# Mutating a minibinder against ribonuclease VapC

Target, ribonuclease VapC from the Terrabacteria group: MTSEPDTGRALLDTSVVIDFVEVEAELPDQLTISTVSLAELCAGLYTNPDPMIRVQRQLRLQWVESTFPAHPFDVESARTFGSLWALVEAMGRRPRKRMADLQIAATAVAHGLPLYTRNPEDFKGLGGFLHVVAV

Starting binder, 86 residues: SRFAELYAIMARLAEKYGLPEEAERFRKGKFKSWDEFYRVFSKLLDAVQKNGTLEEALLLLEIHAEFAREHLRRERRKKAGLPDDQ

Co-folded model of the target and the binder:
Amino acid sequence: MTSEPDTGRALLDTSVVIDFVEVEAELPDQLTISTVSLAELCAGLYTNPDPMIRVQRQLRLQWVESTFPAHPFDVESARTFGSLWALVEAMGRRPRKRMADLQIAATAVAHGLPLYTRNPEDFKGLGGFLHVVAV
Amino acid sequence: SRFAELYAIMARLAEKYGLPEEAERFRKGKFKSWDEFYRVFSKLLDAVQKNGTLEEALLLLEIHAEFAREHLRRERRKKAGLPDDQ
């Protein structure tokens, strides 16, 4: 297993994006996201009918789109996702319960990036394929 | 200028909702980074969401979009090796 790559790069999961102001001091210089996180934030515009909350979430999406380069969930990410799915099942867990998390993890693996998260337990057991950094 | 007008609007809203420190930051219109601007702007948005109107929140969304477009323009120039055109 390789040690932490010294790239100064990170792929942020959605939890870090949402809590960015709280954790930004712990992040490296070059910050990226998966388009899966964009999809989650876009879907979040429609999960609460309160128009004040929709405005907050729209503004957050505007900020995210203006701040972070996004890696598409491409074919290599999709192949990697299948490998991570099989690993999660082999550990006796239900990968369907955490599909977005696995897709984001697969994006990170496919691009050789460490994954930064507020919820390292969501990626338990993936350390052989993915460097997970808790913030 | 257009951005001076937007800063004045944000300063007035910050005063209205009991954020005098943030209002002064907007009046000066000087932020070290895009992240610092977002932190201060977010405090104003939070106050408007709790105590303000939908119209004020929509105004802040539009203001943020103008600053975000300018930020992206400057980032594209930096990546292309072009000078900062302040």
């Amino acid at each position: 297993m390789t040690s932490e790559p010294d790239t100064g790069r990170a792929l942020l999961d959605t939890s870090v994006v949402i809590d960015f102001v709280e954790v930004e001091a712990e992040l490296p210089d070059q910050l990226t996201i998966s388009t899966v996180s964009l999809a989650e934030l876009c879907a979040g515009l429609y999960t609460n009918p309160d128009p004040m909350i929709r405005v907050q979430r729209q503004l957050r999406l505007q900020w995210v789109e203006s701040t972070f380069p996004a890696h598409p969930f491409d074919v290599e990410s999709a192949r990697t996702f299948g490998s991570l799915w099989a690993l999660v099942e082999a550990m006796g867990r239900r990968p369907r319960k955490r599909m977005a998390d696995l897709q984001i993890a697969a994006t990170a693996v496919a691009h050789g990036l460490p994954l930064y998260t507020r919820n390292p337990e969501d990626f338990k057991g993936l350390g052989g394929f993915l460097h997970v950094v808790a913030v | 200028s257009r951005f001076a007008e937007l800063y004045a609007i944000m300063a007035r809203l910050a005063e209205k909702y009991g954020l005098p420190e943030e209002a002064e930051r907007f009046r000066k219109g000087k932020f070290k980074s895009w992240d610092e601007f977002y932190r201060v702007f977010s405090k104003l948005l939070d106050a408007v969401q709790k105590n303000g109107t939908l119209e004020e929140a929509l105004l802040l969304l539009e203001i943020h979009a103008e600053f975000a477009r300018e930020h992206l323009r400057r980032e594209r120039r930096k990546k292309a090796g072009l000078p900062d055109d302040q």

The binder's third and fourth helices meet a helical site comprising target F20, V21, E24 and the stretch from P51 to T67. All structures and binding effects here are computed predictions, not measurements. Each mutant is made from, and compared with, the best design so far, called the template.

## A57->F + L61->M

In binder helix 4, A57 touches target M52 and V55, while L61 touches V55, Q58 and L59 and makes a backbone hydrogen bond to Q62. Does this pair favour binding or disfavour it?

Result: It strongly disfavours predicted binding, and the template stays. No reliable pose emerges. Phenylalanine may crowd alanine's space, but either mutation could be responsible.

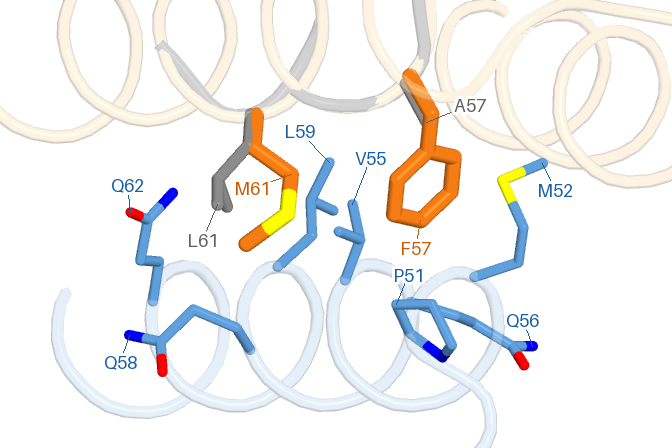
A57->F + L61->M overlaid on the template's pose, with old side chains gray, new ones orange and target residues, including V55 and L59, blue. In every panel, a dashed line is a polar contact in that particular model; the text follows the consensus of the predictions, so the two can differ.

## L45->M

Binder L45, in helix 3, rests against target Q56 and L59. Does methionine strengthen binding?

Result: Yes, predicted binding is much stronger, and this becomes the template. M45 contacts target V55 and L59. Its flexible, unbranched chain probably fits this surface better.

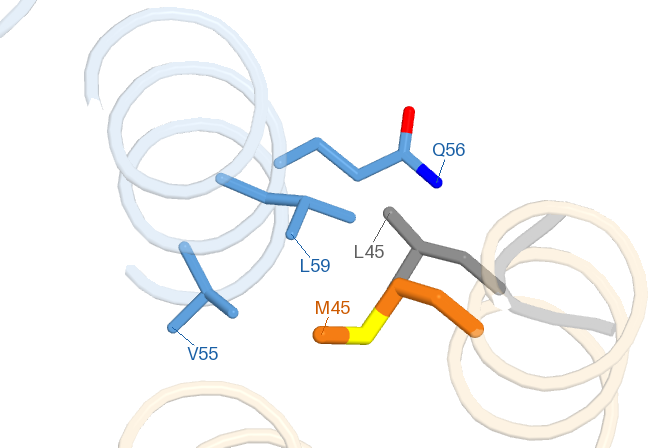
L45->M beside target V55, Q56 and L59.

## R25->A

Binder R25, in helix 2, has no stable target contact. Does binding survive alanine intact?

Result: Yes, predicted binding is about the same, and the template stays. A25 also lacks stable contacts, which may explain the tolerance. Binder H71 loses contact with target S66.

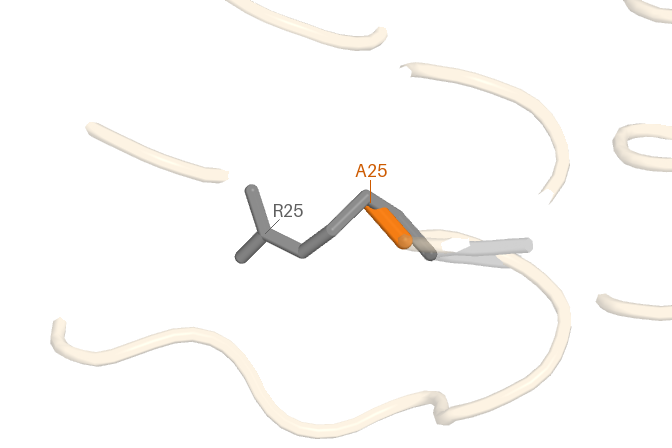
R25->A, with no target residue near enough to draw.

## L54->F

Binder L54, in helix 4, lies against target P51 and M52. With phenylalanine, is binding tightened or loosened?

Result: Greatly loosened, by the prediction, so the template stays. F54 keeps both contacts and reaches target V55, which binder L58 loses. The ring may displace a useful neighbour.

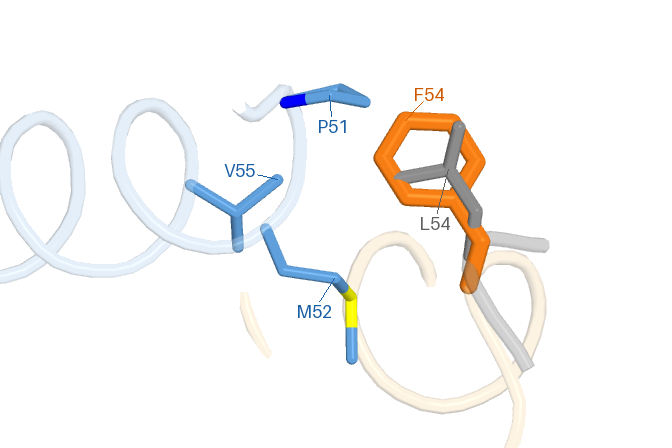
L54->F beside target P51, M52 and V55.

## L72->F

Binder L72, in helix 4, touches target S66. How does binding shift, if at all, with phenylalanine?

Result: Predicted binding shifts sharply downward, and the template keeps L72. F72 holds no stable target contact, suggesting that the rigid ring cannot settle where leucine does.

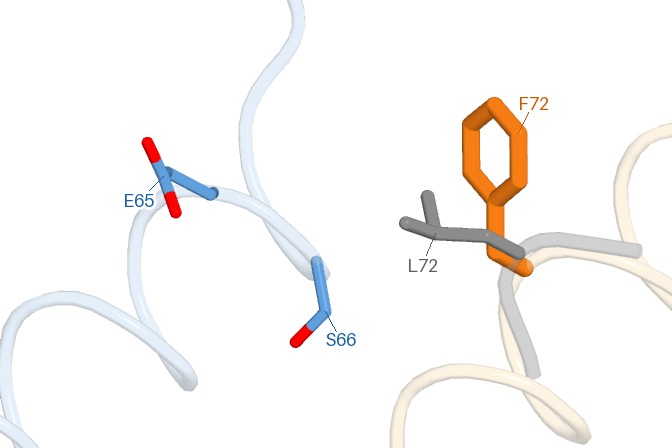
L72->F near target E65 and S66.

## W34->T

Binder W34, in helix 3, lies against target W63, S66 and T67, hydrogen bonding to the latter two. Does threonine favour binding or disfavour it?

Result: It heavily disfavours modelled binding, and the template stays. The binder cannot be placed reliably. Threonine is probably too small to replace tryptophan's broad, hydrogen-bonding ring.

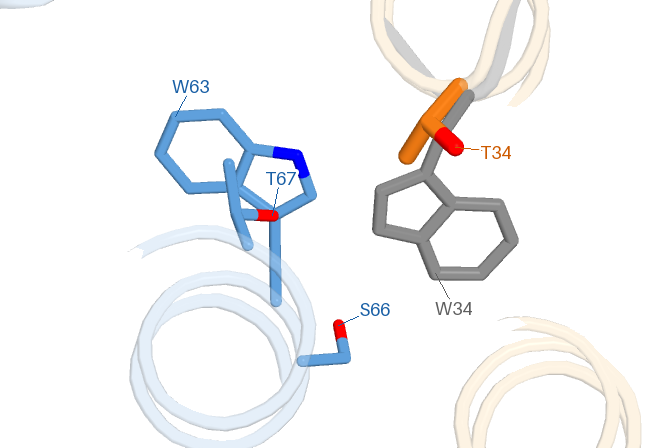
W34->T overlaid on the template's pose, beside target W63, S66 and T67.

## K32->A + F41->I

Binder K32, in a loop, has no lasting target contact, while F41 in helix 3 touches target L59. Does this pair strengthen binding?

Result: Yes, predicted binding strengthens, and both mutations enter the template. Neither new residue contacts the target consistently. Binder D35, M45 and A57 gain contacts with target F20, Q56 and V55, respectively. Binder M45 leaves target V55, and binder W34 and H71 stop packing against target S66. The interface may be resettling, but neither mutation can be credited alone.

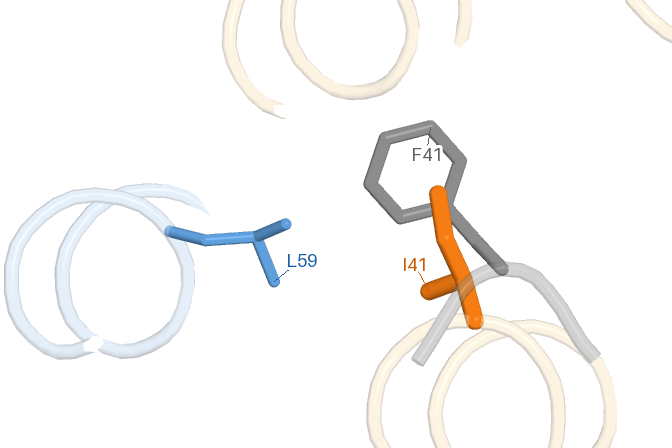
F41->I near target L59.

## M45->V + V48->L

In binder helix 3, M45 contacts target Q56 and L59, and V48 grazes target M52. With this pair, is binding tightened or loosened?

Result: Much loosened in the prediction, so the template stays. No dependable pose is found. Valine may lack methionine's reach, although the larger L48 could also interfere.

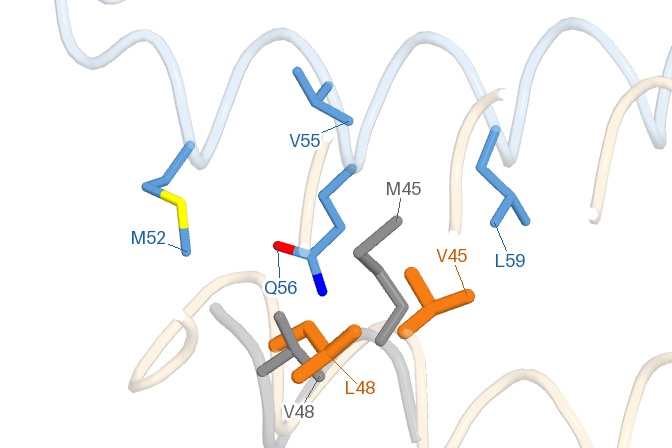
M45->V + V48->L overlaid on the template's pose, beside target M52, V55, Q56 and L59.

## T53->Y + A68->L

Binder T53, in a loop, brushes target M52, and A68 in helix 4 brushes target S66. How does binding shift, if at all, with this pair?

Result: Computed binding shifts far downward, and neither mutation is kept. Y53 remains peripheral, while L68 presses against target Q62 and S66. Binder W34 loses its packing and hydrogen bond with target T67, and binder D35 loses target F20. Added bulk may pry that region apart.

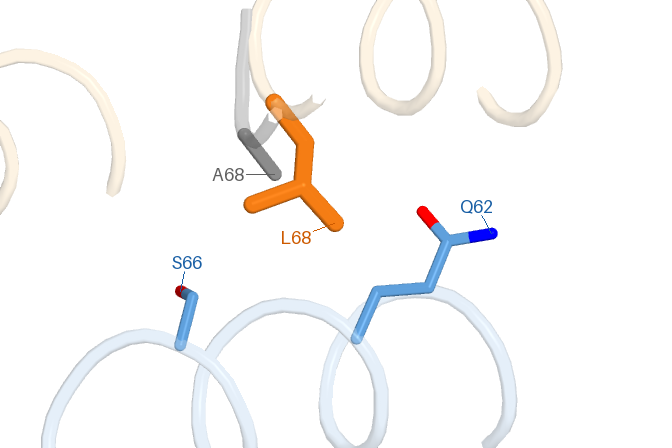
A68->L beside target Q62 and S66.

## R25->A

In the current template, binder R25 still lacks a stable target contact. Does alanine favour binding or disfavour it here?

Result: Neither, the prediction suggests, and the template stays. A25 makes no lasting contact either, consistent with a position outside the interface.

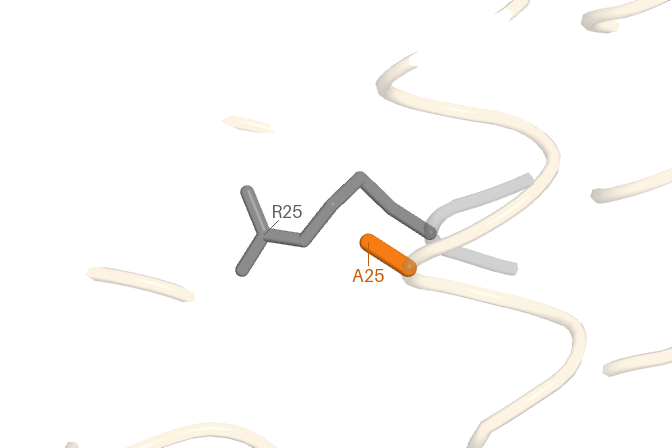
R25->A, with no target residue in drawing range.

## T53->R

Binder loop residue T53 only skims target M52. Does arginine strengthen binding?

Result: No, predicted binding weakens, and the template keeps T53. R53 still skims M52, while binder M45 gains contact with target V55 and binder Q49 hydrogen bonds to target Q56. These contacts do not explain the decline.

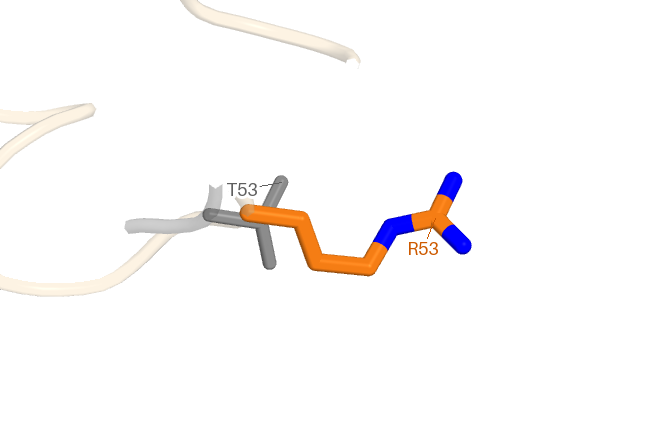
T53->R, with no target residue close enough to show.

## Q49->V

Binder Q49, in helix 3, sits against target M52 and Q56. Does binding survive valine intact?

Result: Yes, and it is predicted to improve, making this the template. V49 keeps both partners. A compact nonpolar side chain may better suit target M52 and the carbon stem of Q56.

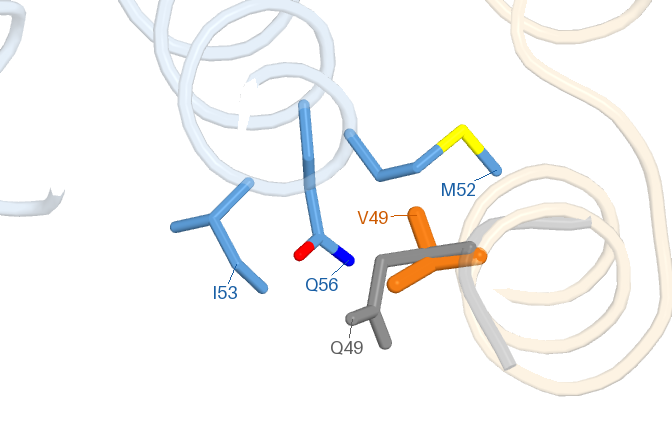
Q49->V beside target M52, I53 and Q56.

## Y38->F + R39->I

In binder helix 3, Y38 touches target V21, L59 and W63, while R39 touches V21 and forms a salt bridge with E24. With this pair, is binding tightened or loosened?

Result: Seemingly neither, as modelled, and the template stays. F38 contacts target L59, R60 and W63, and I39 contacts V21 and E24. Binder I41 gains target L59, and binder D35 no longer sits near the like charge of target E24. New packing and reduced repulsion may offset the lost salt bridge.

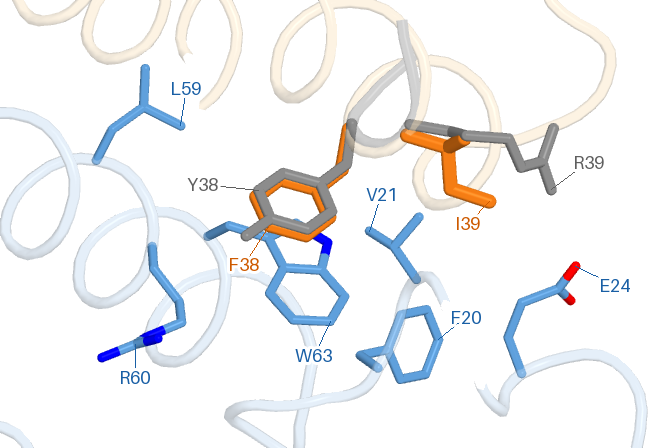
Y38->F + R39->I with target residues including V21, E24, L59, R60 and W63.

## W34->L + Y38->I

Binder W34 contacts target W63 and T67 and hydrogen bonds to S66 and T67. Binder Y38 meets target V21, L59 and W63. How does binding shift, if at all, with this pair?

Result: Predicted binding drops steeply, and the template stays. No trustworthy pose remains. Losing both rings around target W63 is a likely cause, though their shares cannot be separated.

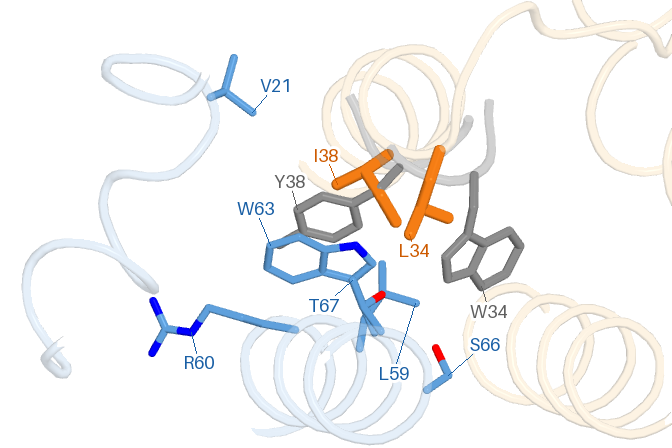
W34->L + Y38->I overlaid on the template's pose, near target V21, L59, W63 and T67.

## S42->V

Binder S42, in helix 3, grazes target V21. Does valine favour binding or disfavour it?

Result: Neither, by the prediction, so the template keeps S42. V42 has no stable target contact, suggesting that this position contributes little.

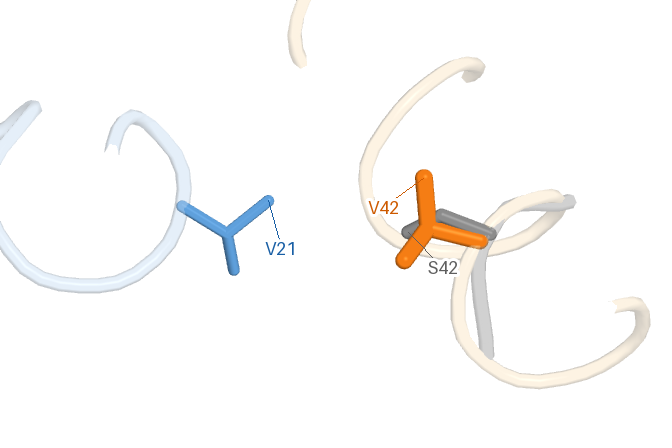
S42->V near target V21.

## D35->I + S42->T

In binder helix 3, D35 touches target F20 near the similarly charged E24, and S42 brushes target V21. Does this pair strengthen binding?

Result: No, predicted binding stays about the same, and the template is retained. I35 contacts target F20 and E24, while T42 grazes target L59. Removing the like charge brings no evident gain, perhaps because water already screens it.

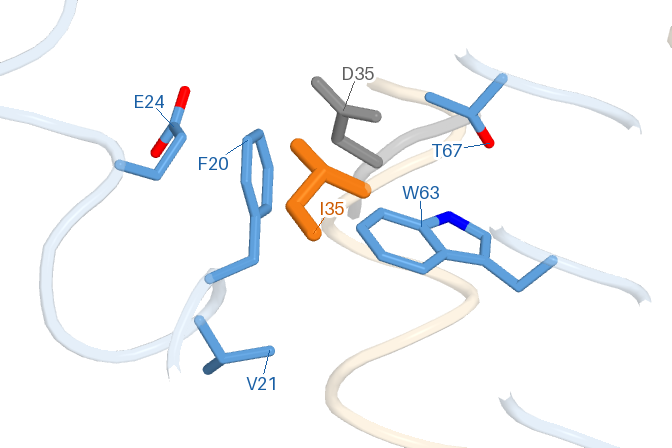
D35->I with target F20, V21, E24, W63 and T67.

## The best design

The best design carries K32->A + F41->I + L45->M + Q49->V. It has a confidently modelled interface and is predicted to bind far better than the start.

Its sequence: SRFAELYAIMARLAEKYGLPEEAERFRKGKFASWDEFYRVISKLMDAVVKNGTLEEALLLLEIHAEFAREHLRRERRKKAGLPDDQ

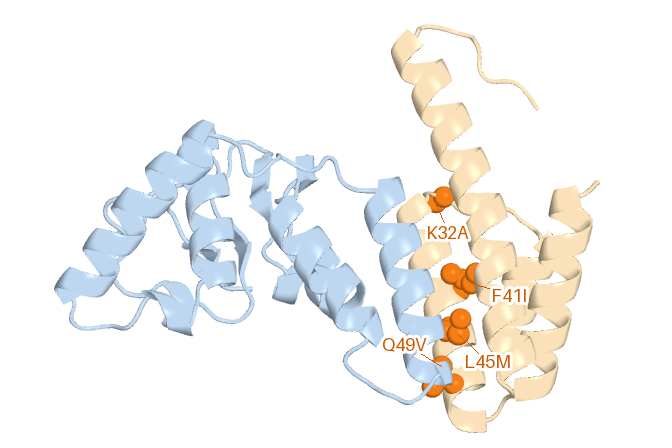
The whole complex, with the target pale blue, the binder pale orange and side chains that differ from the start as orange spheres.

## What this target wants

On binder helix 3, the predictions favour aromatic rings against target W63: tryptophan at 34, which also hydrogen bonds to target S66 and T67, and tyrosine or possibly phenylalanine at 38. They favour flexible methionine at 45 and compact valine at 49 along target L59, Q56 and M52. Binder A32 and I41 are supported only as a pair.

On helix 4, the favoured design covers target P51 to Q62 with L54, small A57, L58 and L61. Binder H64 hydrogen bonds to target Q62, and binder L72 meets target S66. L58 and H64 are not themselves tested.

The predictions argue against phenylalanine at binder 54 or 72, arginine at 53 and shrinking W34. Paired mutations also caution against enlarging A57 or A68, or shortening M45. Binder positions 25, 35, 39 and 42 appear to tolerate the substitutions tried, without predicted gain.